The target is a class I SAM-dependent methyltransferase from Aliamphritea.

Target sequence: MQQDRIKWDQRYAGKPSVRPGTPKILLQEWRHLKPGSVLDIASGDGAASLFLAGQGFNVTAADISAAGLERLAGFAAADGVTVSTCCLDLDDYSELQRLGNFDNIVMSYFKPAPELLAVLSGLLLPGGRIWLATFNQRQHQLQGFSARFCLSEAELSGFAGQDATGLKLLQYNCHDDDDGGIDSYLFERSIA

Starting minibinder: SALSERAQYLLELLFKAQRDADRSGDEEIAREAKRLIDVVEAALRRNARGGPPPPPDPDGISQYDWFWMMEDSVDELLARQ

The two are predicted to dock like this:
Amino acid sequence: MQQDRIKWDQRYAGKPSVRPGTPKILLQEWRHLKPGSVLDIASGDGAASLFLAGQGFNVTAADISAAGLERLAGFAAADGVTVSTCCLDLDDYSELQRLGNFDNIVMSYFKPAPELLAVLSGLLLPGGRIWLATFNQRQHQLQGFSARFCLSEAELSGFAGQDATGLKLLQYNCHDDDDGGIDSYLFERSIA
Amino acid sequence: SALSERAQYLLELLFKAQRDADRSGDEEIAREAKRLIDVVEAALRRNARGGPPPPPDPDGISQYDWFWMMEDSVDELLARQ
């Protein structure tokens, strides 16, 4: 939405010029990704993208905020890595479908609607994978993060096996601690 | 600090939301406002005692990201009224 673009542009404009840290769960689980290309959805200023580019993936970062992507590009240059950036609205599926096909799709700190997840499954190459990780209900309960952004227990487990997706669920993990929690999912598109 | 001013602003919005929900009898919104007030106040008390800024989340996002998530929660609550 246009209001989301304005909000996030303002947030990044006020953020210090400090490189984002790598998501902890991605550090633990990134080796489940297939070699090759990665589409980073809702990349922000590059927490996942910068790490994955540093590991040798061909990364494309998609985000609604031009300001966030400009920050990402600056950090990538400082790291000596390349990340392709695309400023687009994730509610505009035609823009997503023009991005091409990928070995992997990654979502950190972003809860996709079922419709978006179905669209993204269509952007995977055969045998390609979707990895996502974001806050769960424990994070909502303990830190007050909006319930709309937090996954319920096994919320996305039923997505696999639907005819439109061709995905199977390889892994679902709950990463809870004293302060909250993050759930992660790994899906794979069938080779056929 | 700038972070303390942001948190204080969120508290002002939350106190207003709580009063409005009490006036209209919306117990769920009033309860949620109080929960968010408690979270933000606890973070401010810890910081005022010389402790670290608002508690880290399990994935180590910045304090700015934490406050943005709280801001989104407050905006969502206000939109329900």

All structures and binding changes here are computed, not measured, and reflect how a structure prediction model rates each variant's interface.

## Variant 1: p.Tyr64Phe

Tyr64, in the binder's third helix, rests against the target's Pro16. Removing its hydroxyl is predicted to be harmless, but no improvement, so the starting design stays. Phenylalanine touches both Lys15 and Pro16, suggesting that the hydroxyl contributes little.

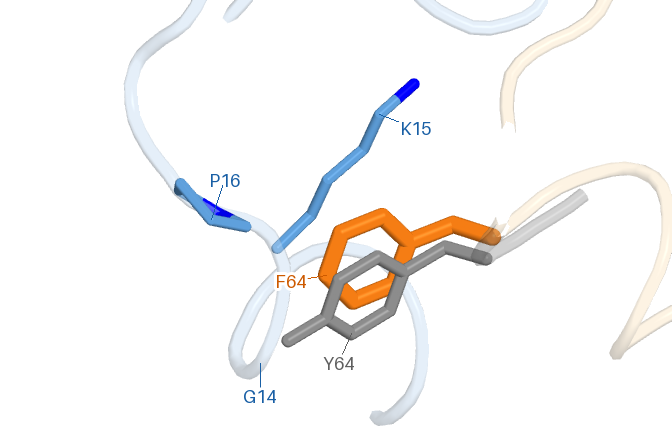
p.Tyr64Phe beside target Lys15 and Pro16, with the old side chain gray, the new one orange and target residues blue. Each close-up shows one of several predicted models, with close polar atoms joined by dashes; some don't hold up in repeat predictions, and the text doesn't count them.

## Variant 2: p.Pro55Leu

Pro55, in a binder loop, only grazes the target's Gln143. The variant scores level with the starting design and is set aside. Leucine finds no lasting partner, so its greasy side chain probably has nothing to bury against.

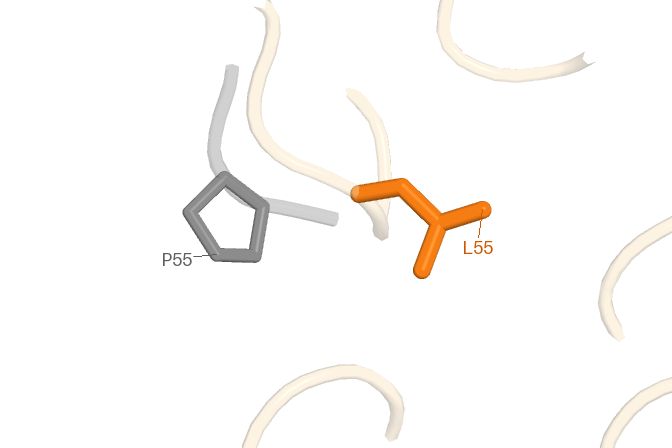
p.Pro55Leu, with the old binder overlaid on the new pose and no target residue near enough to show.

## Variant 3: p.Trp68Tyr

The binder's Trp68, in helix 3, lies against target Trp8, Arg11, Tyr12 and Lys15, and its backbone hydrogen-bonds to Arg11. With tyrosine the modelled interface holds steady, and tryptophan stays. The smaller ring loses Tyr12 and Lys15 but keeps the other contacts and adds a hydrogen bond to Arg11's backbone.

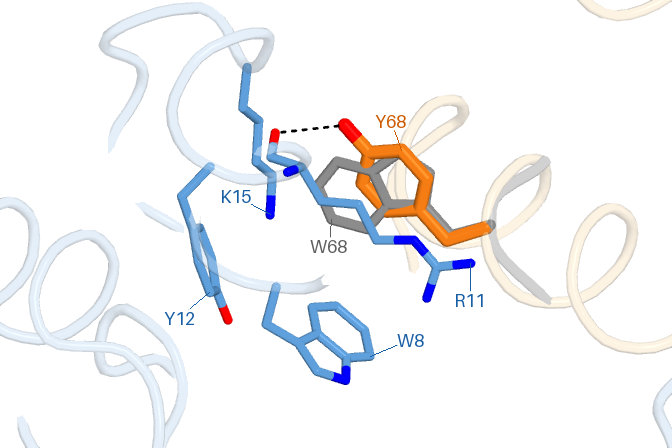
p.Trp68Tyr among target Trp8, Arg11, Tyr12 and Lys15.

## Variant 4: p.Asp57Arg

Asp57, in the binder's loop, brushes target Phe135 and Gln139. Reversing its charge leaves the ranking much the same and is not adopted. Arginine makes no consistent target contact, which may be why charge matters little here.

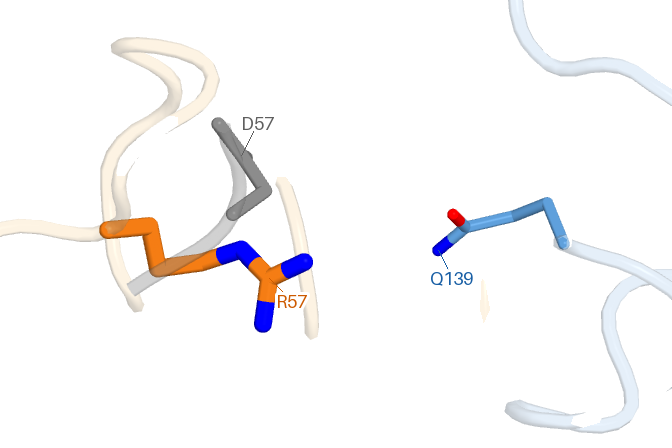
p.Asp57Arg near target Gln139, with the old binder overlaid on the new pose.

## Variant 5: p.Glu76Asp

Glu76, late in the binder's third helix, hydrogen-bonds to target Ser146 and forms a salt bridge with Arg148. The variant is more likely to bind, by the model, and becomes the best design so far. Aspartate keeps both interactions and nestles against Ser146. One methylene shorter, it may hold the same charge in place with less flexibility to lose.

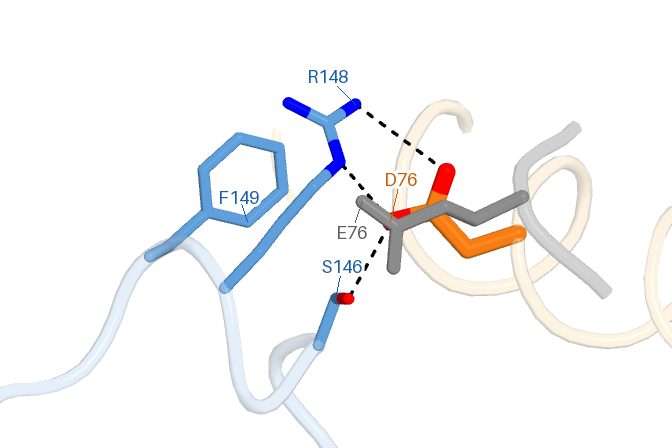
p.Glu76Asp with target Ser146, Arg148 and Phe149.

## Variant 6: p.Asp59Asn

In the best design so far, loop residue Asp59 touches target Lys24 and hydrogen-bonds through its backbone to Lys24 and Tyr109. Removing its charge is predicted to be neutral, so aspartate remains. Asparagine retains only the packing against Lys24, hinting that those hydrogen bonds carry little weight.

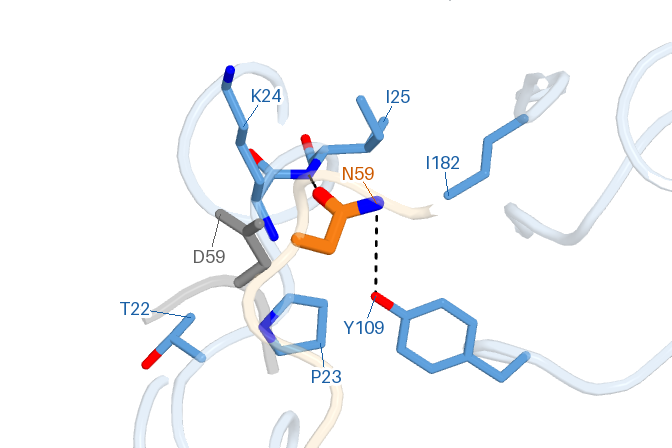
p.Asp59Asn near target Pro23, Lys24 and Tyr109.

## Variant 7: p.Pro58Lys

The binder's Pro58, in the same loop, has no stable target contact at this stage. The lysine variant ranks about equally and is dropped. It only skims the target's Asp177, probably too loosely for the opposite charges to matter.

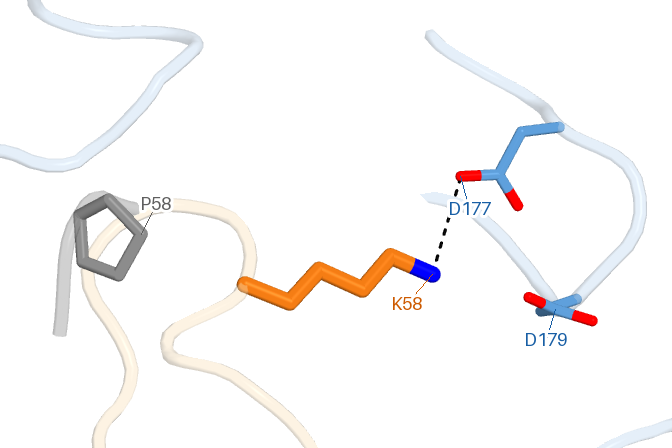
p.Pro58Lys near target Asp177 and Asp179, with the old binder overlaid on the new pose.

## Variant 8: p.Leu36Phe

Leu36, in the binder's second helix, sits against target Gly144. With phenylalanine the modelled interface deteriorates, so leucine stays. The ring still meets Gly144, but binder Arg35 loses its packing against Gln141, and binder Val39 its contact with Gln143. The extra bulk may prop the helix away from the target.

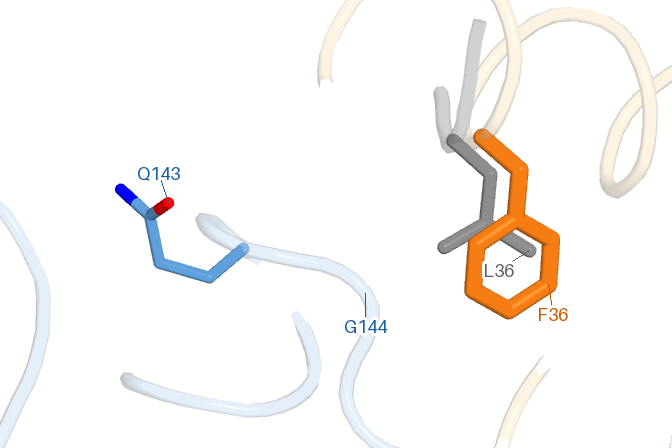
p.Leu36Phe against target Gln143 and Gly144.

## Variant 9: p.Met69Ile

Met69, in the binder's third helix, contacts an aromatic cluster of target Phe135, Phe145 and Phe149. Isoleucine is predicted to be helpful and joins Asp76 in the best design so far. It touches the same three rings, so new partners do not explain the gain. A stiffer, branched hydrophobic side chain may simply fit them better.

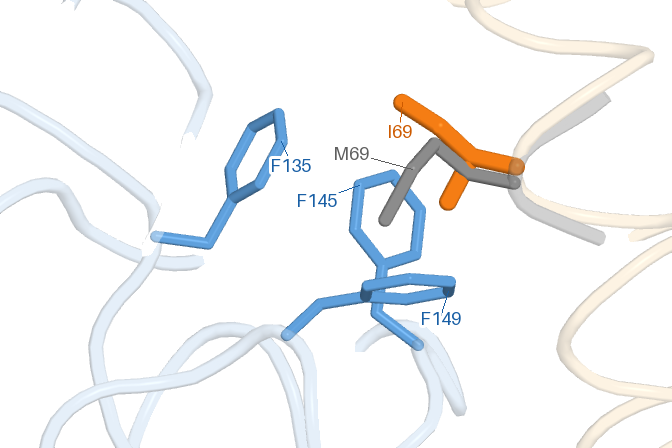
p.Met69Ile among target Phe135, Phe145 and Phe149.

## Variant 10: p.Val39Phe

Val39, on the binder's second helix, leans on target Gln143. The phenylalanine variant scores far below the best design so far and is discarded. It still touches Gln143, and the contacts alone do not account for the drop. Plausibly, a space that suits valine is too tight for a ring.

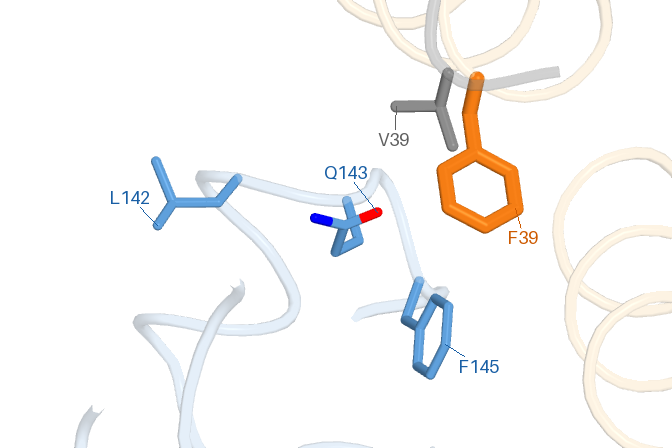
p.Val39Phe beside target Leu142, Gln143 and Phe145.

## Variant 11: p.Trp68Phe

The binder's Trp68 still spans target Trp8, Arg11, Tyr12 and Lys15. Phenylalanine ranks neither better nor worse and is not kept. Like tyrosine, it gives up Tyr12 and Lys15 while holding Trp8 and Arg11, so an aromatic ring against those two appears sufficient.

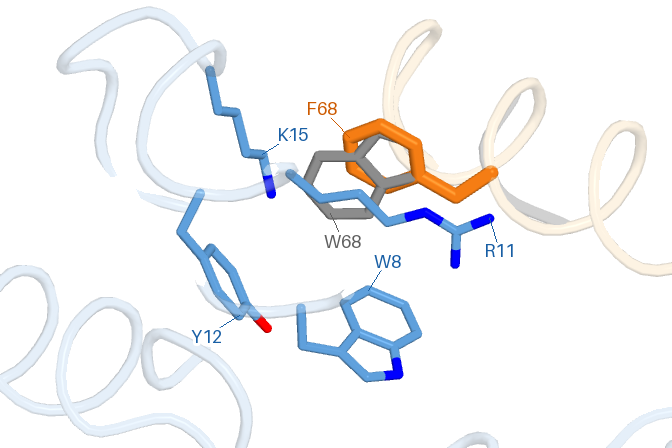
p.Trp68Phe among target Trp8, Arg11, Tyr12 and Lys15.

## Variant 12: p.Arg35Ile

Arg35, in the binder's second helix, touches target Gln141 and Gly144 and hydrogen-bonds to the Gln141 backbone. With isoleucine the modelled interface improves, and the mutation is carried forward alongside Ile69 and Asp76. The new residue trades those contacts for packing against Gln143. Compact nonpolar contact may be worth more here than a hydrogen bond from a long, mobile, charged side chain.

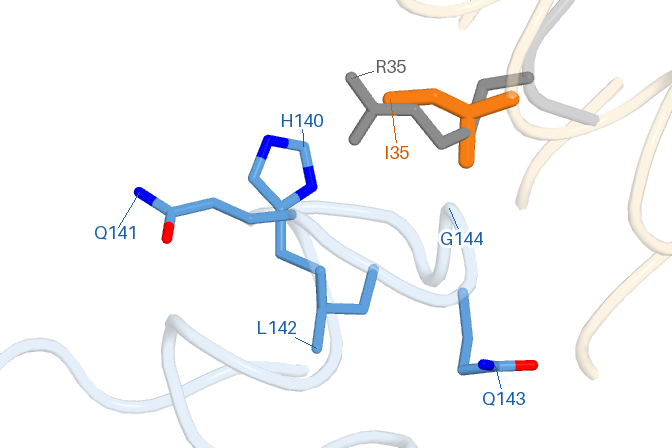
p.Arg35Ile along the target stretch from His140 to Gly144.

## Variant 13: p.Met70Asp

Met70, in the binder's third helix, lies against target Phe145. With aspartate the design is far less likely to bind, by the model, and methionine stays. The variant cannot be placed on the target with confidence, so its contacts are unknown. A likely cause is the cost of putting a water-loving carboxylate against a nonpolar ring.

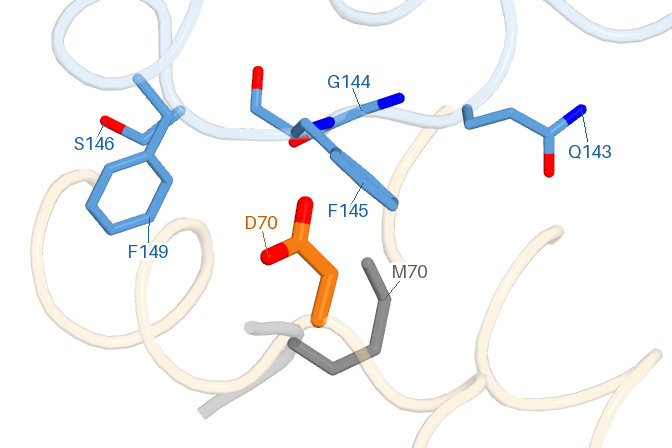
p.Met70Asp near target Phe145 and Phe149, with the variant overlaid on the earlier design's pose.

## Variant 14: p.Asp59Asn

This mutation returns in the updated binder, where Asp59 touches target Lys24 and its backbone hydrogen-bonds to Tyr109. Again it is predicted to be harmless without helping, and is left out. Asparagine keeps that bond and shifts its packing from Lys24 to Tyr109, so the charge seems dispensable.

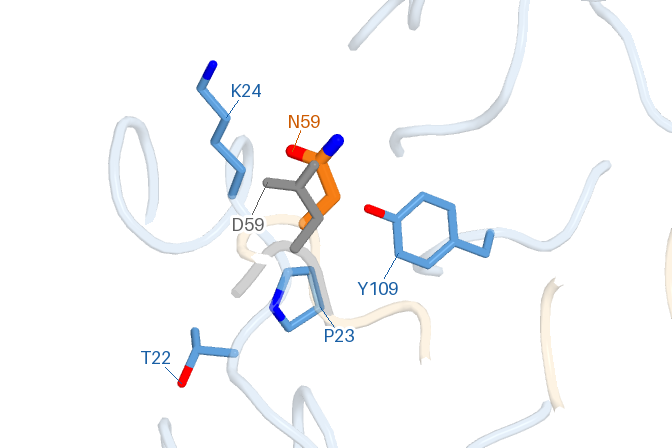
p.Asp59Asn in the updated binder, near target Lys24 and Tyr109.

## Variant 15: p.Met70Phe

Here the binder's Met70, which contacts target Phe145, becomes aromatic. The variant ranks worse and is rejected. Phenylalanine makes only glancing contact with Gln143 and Phe145, and binder Trp68 loses its backbone hydrogen bond to Arg11. Taken with the aspartate result, this suggests the site needs a side chain that is both nonpolar and pliable.

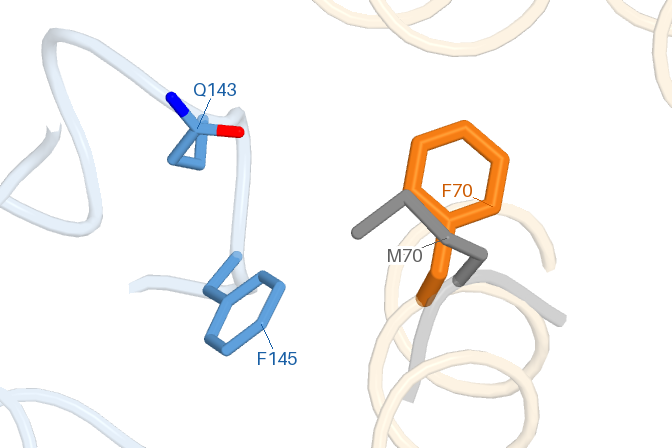
p.Met70Phe beside target Gln143 and Phe145.

## Variant 16: p.Pro58Lys

The binder's Pro58 now lightly brushes target Thr22. Lysine once more scores on a par with the best design so far, and proline stays. This time it forms a salt bridge with target Asp177, but an ion pair at the interface's edge may gain little over being solvated by water.

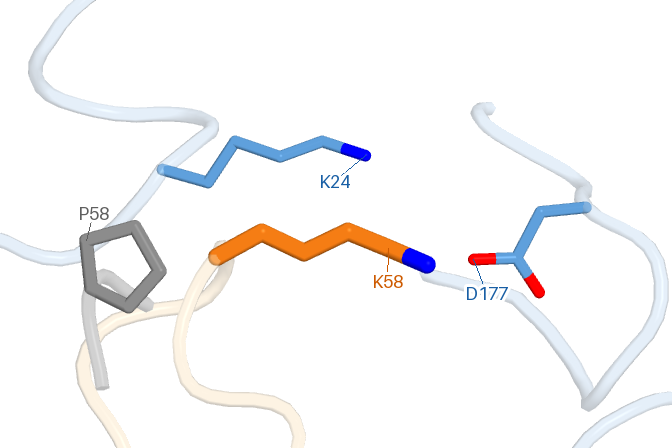
p.Pro58Lys in the updated binder, near target Lys24 and Asp177.

## Variant 17: p.Tyr64Asp

The binder's Tyr64 now rests on target Lys15 and Pro16. Aspartate leaves the modelled interface about as good as before and is not retained. It touches Lys15 but loses Pro16. Since phenylalanine is tolerated too, neither the ring nor the hydroxyl seems essential.

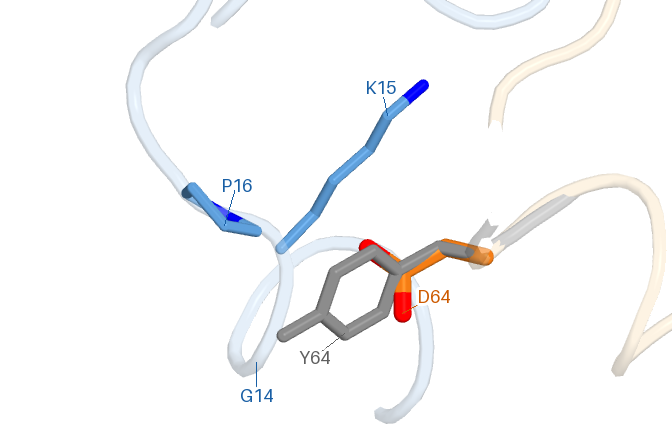
p.Tyr64Asp beside target Gly14, Lys15 and Pro16.

## Variant 18: p.Asp59Ser

The binder's Asp59 still contacts target Lys24, with its backbone bonded to Tyr109. Serine makes no real difference to the ranking, so aspartate remains. It touches Tyr109 and hydrogen-bonds through its backbone to both Tyr109 and Lys24. As with asparagine, the side chain's identity appears to matter little.

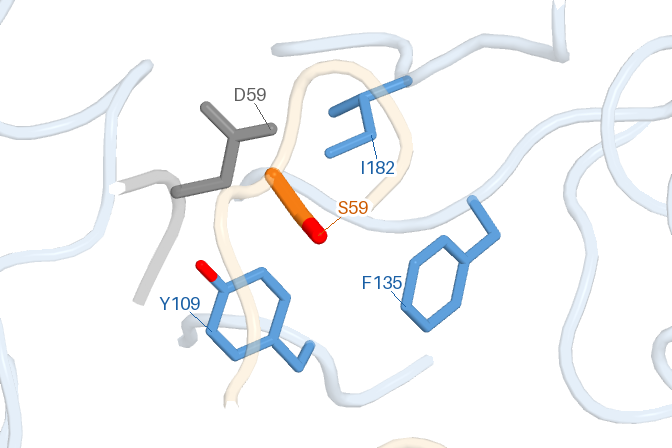
p.Asp59Ser near target Tyr109, Phe135 and Ile182, with the old binder overlaid on the new pose.

## The final design

The best design overall is variant 12, carrying p.Arg35Ile + p.Met69Ile + p.Glu76Asp. It ranks far better than the starting design, and its interface is predicted with confidence.

Final sequence: SALSERAQYLLELLFKAQRDADRSGDEEIAREAKILIDVVEAALRRNARGGPPPPPDPDGISQYDWFWIMEDSVDDLLARQ

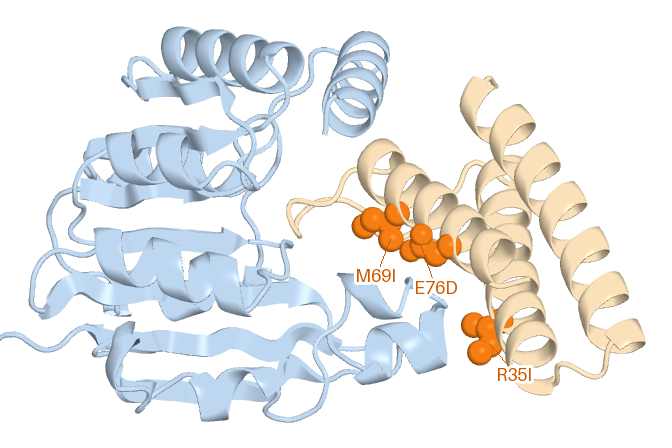
The final complex, with the target pale blue, the binder pale orange and the side chains changed from the start as orange spheres.

## What this target wants

The predictions favor nonpolar cover for the target's Phe135, Phe145 and Phe149, supplied by binder Ile61, Trp66, Ile69 and Met70. Isoleucine is preferred to methionine at 69, while 70 does best with methionine, worse with a ring and far worse with a negative charge. Against target Gln143 and Gly144, the model favors aliphatic residues in helix 2: Ile35, Leu36 and Val39. Avoid phenylalanine at 36 and especially at 39.

Acidic binder residues meet the target's positive charges: Asp65 pairs with Lys15, Glu71 with Arg11, Asp72 with Lys7 and Arg11, and Asp76 with Arg148. Only the last is varied, and there the shorter acid is favored. Binder position 68 accepts any of the three aromatics tried against target Trp8 and Arg11, whereas 55, 57, 58, 59 and 64 tolerate the changes tried without predicted benefit. The modelled gains all come from compact side chains at positions already touching the target.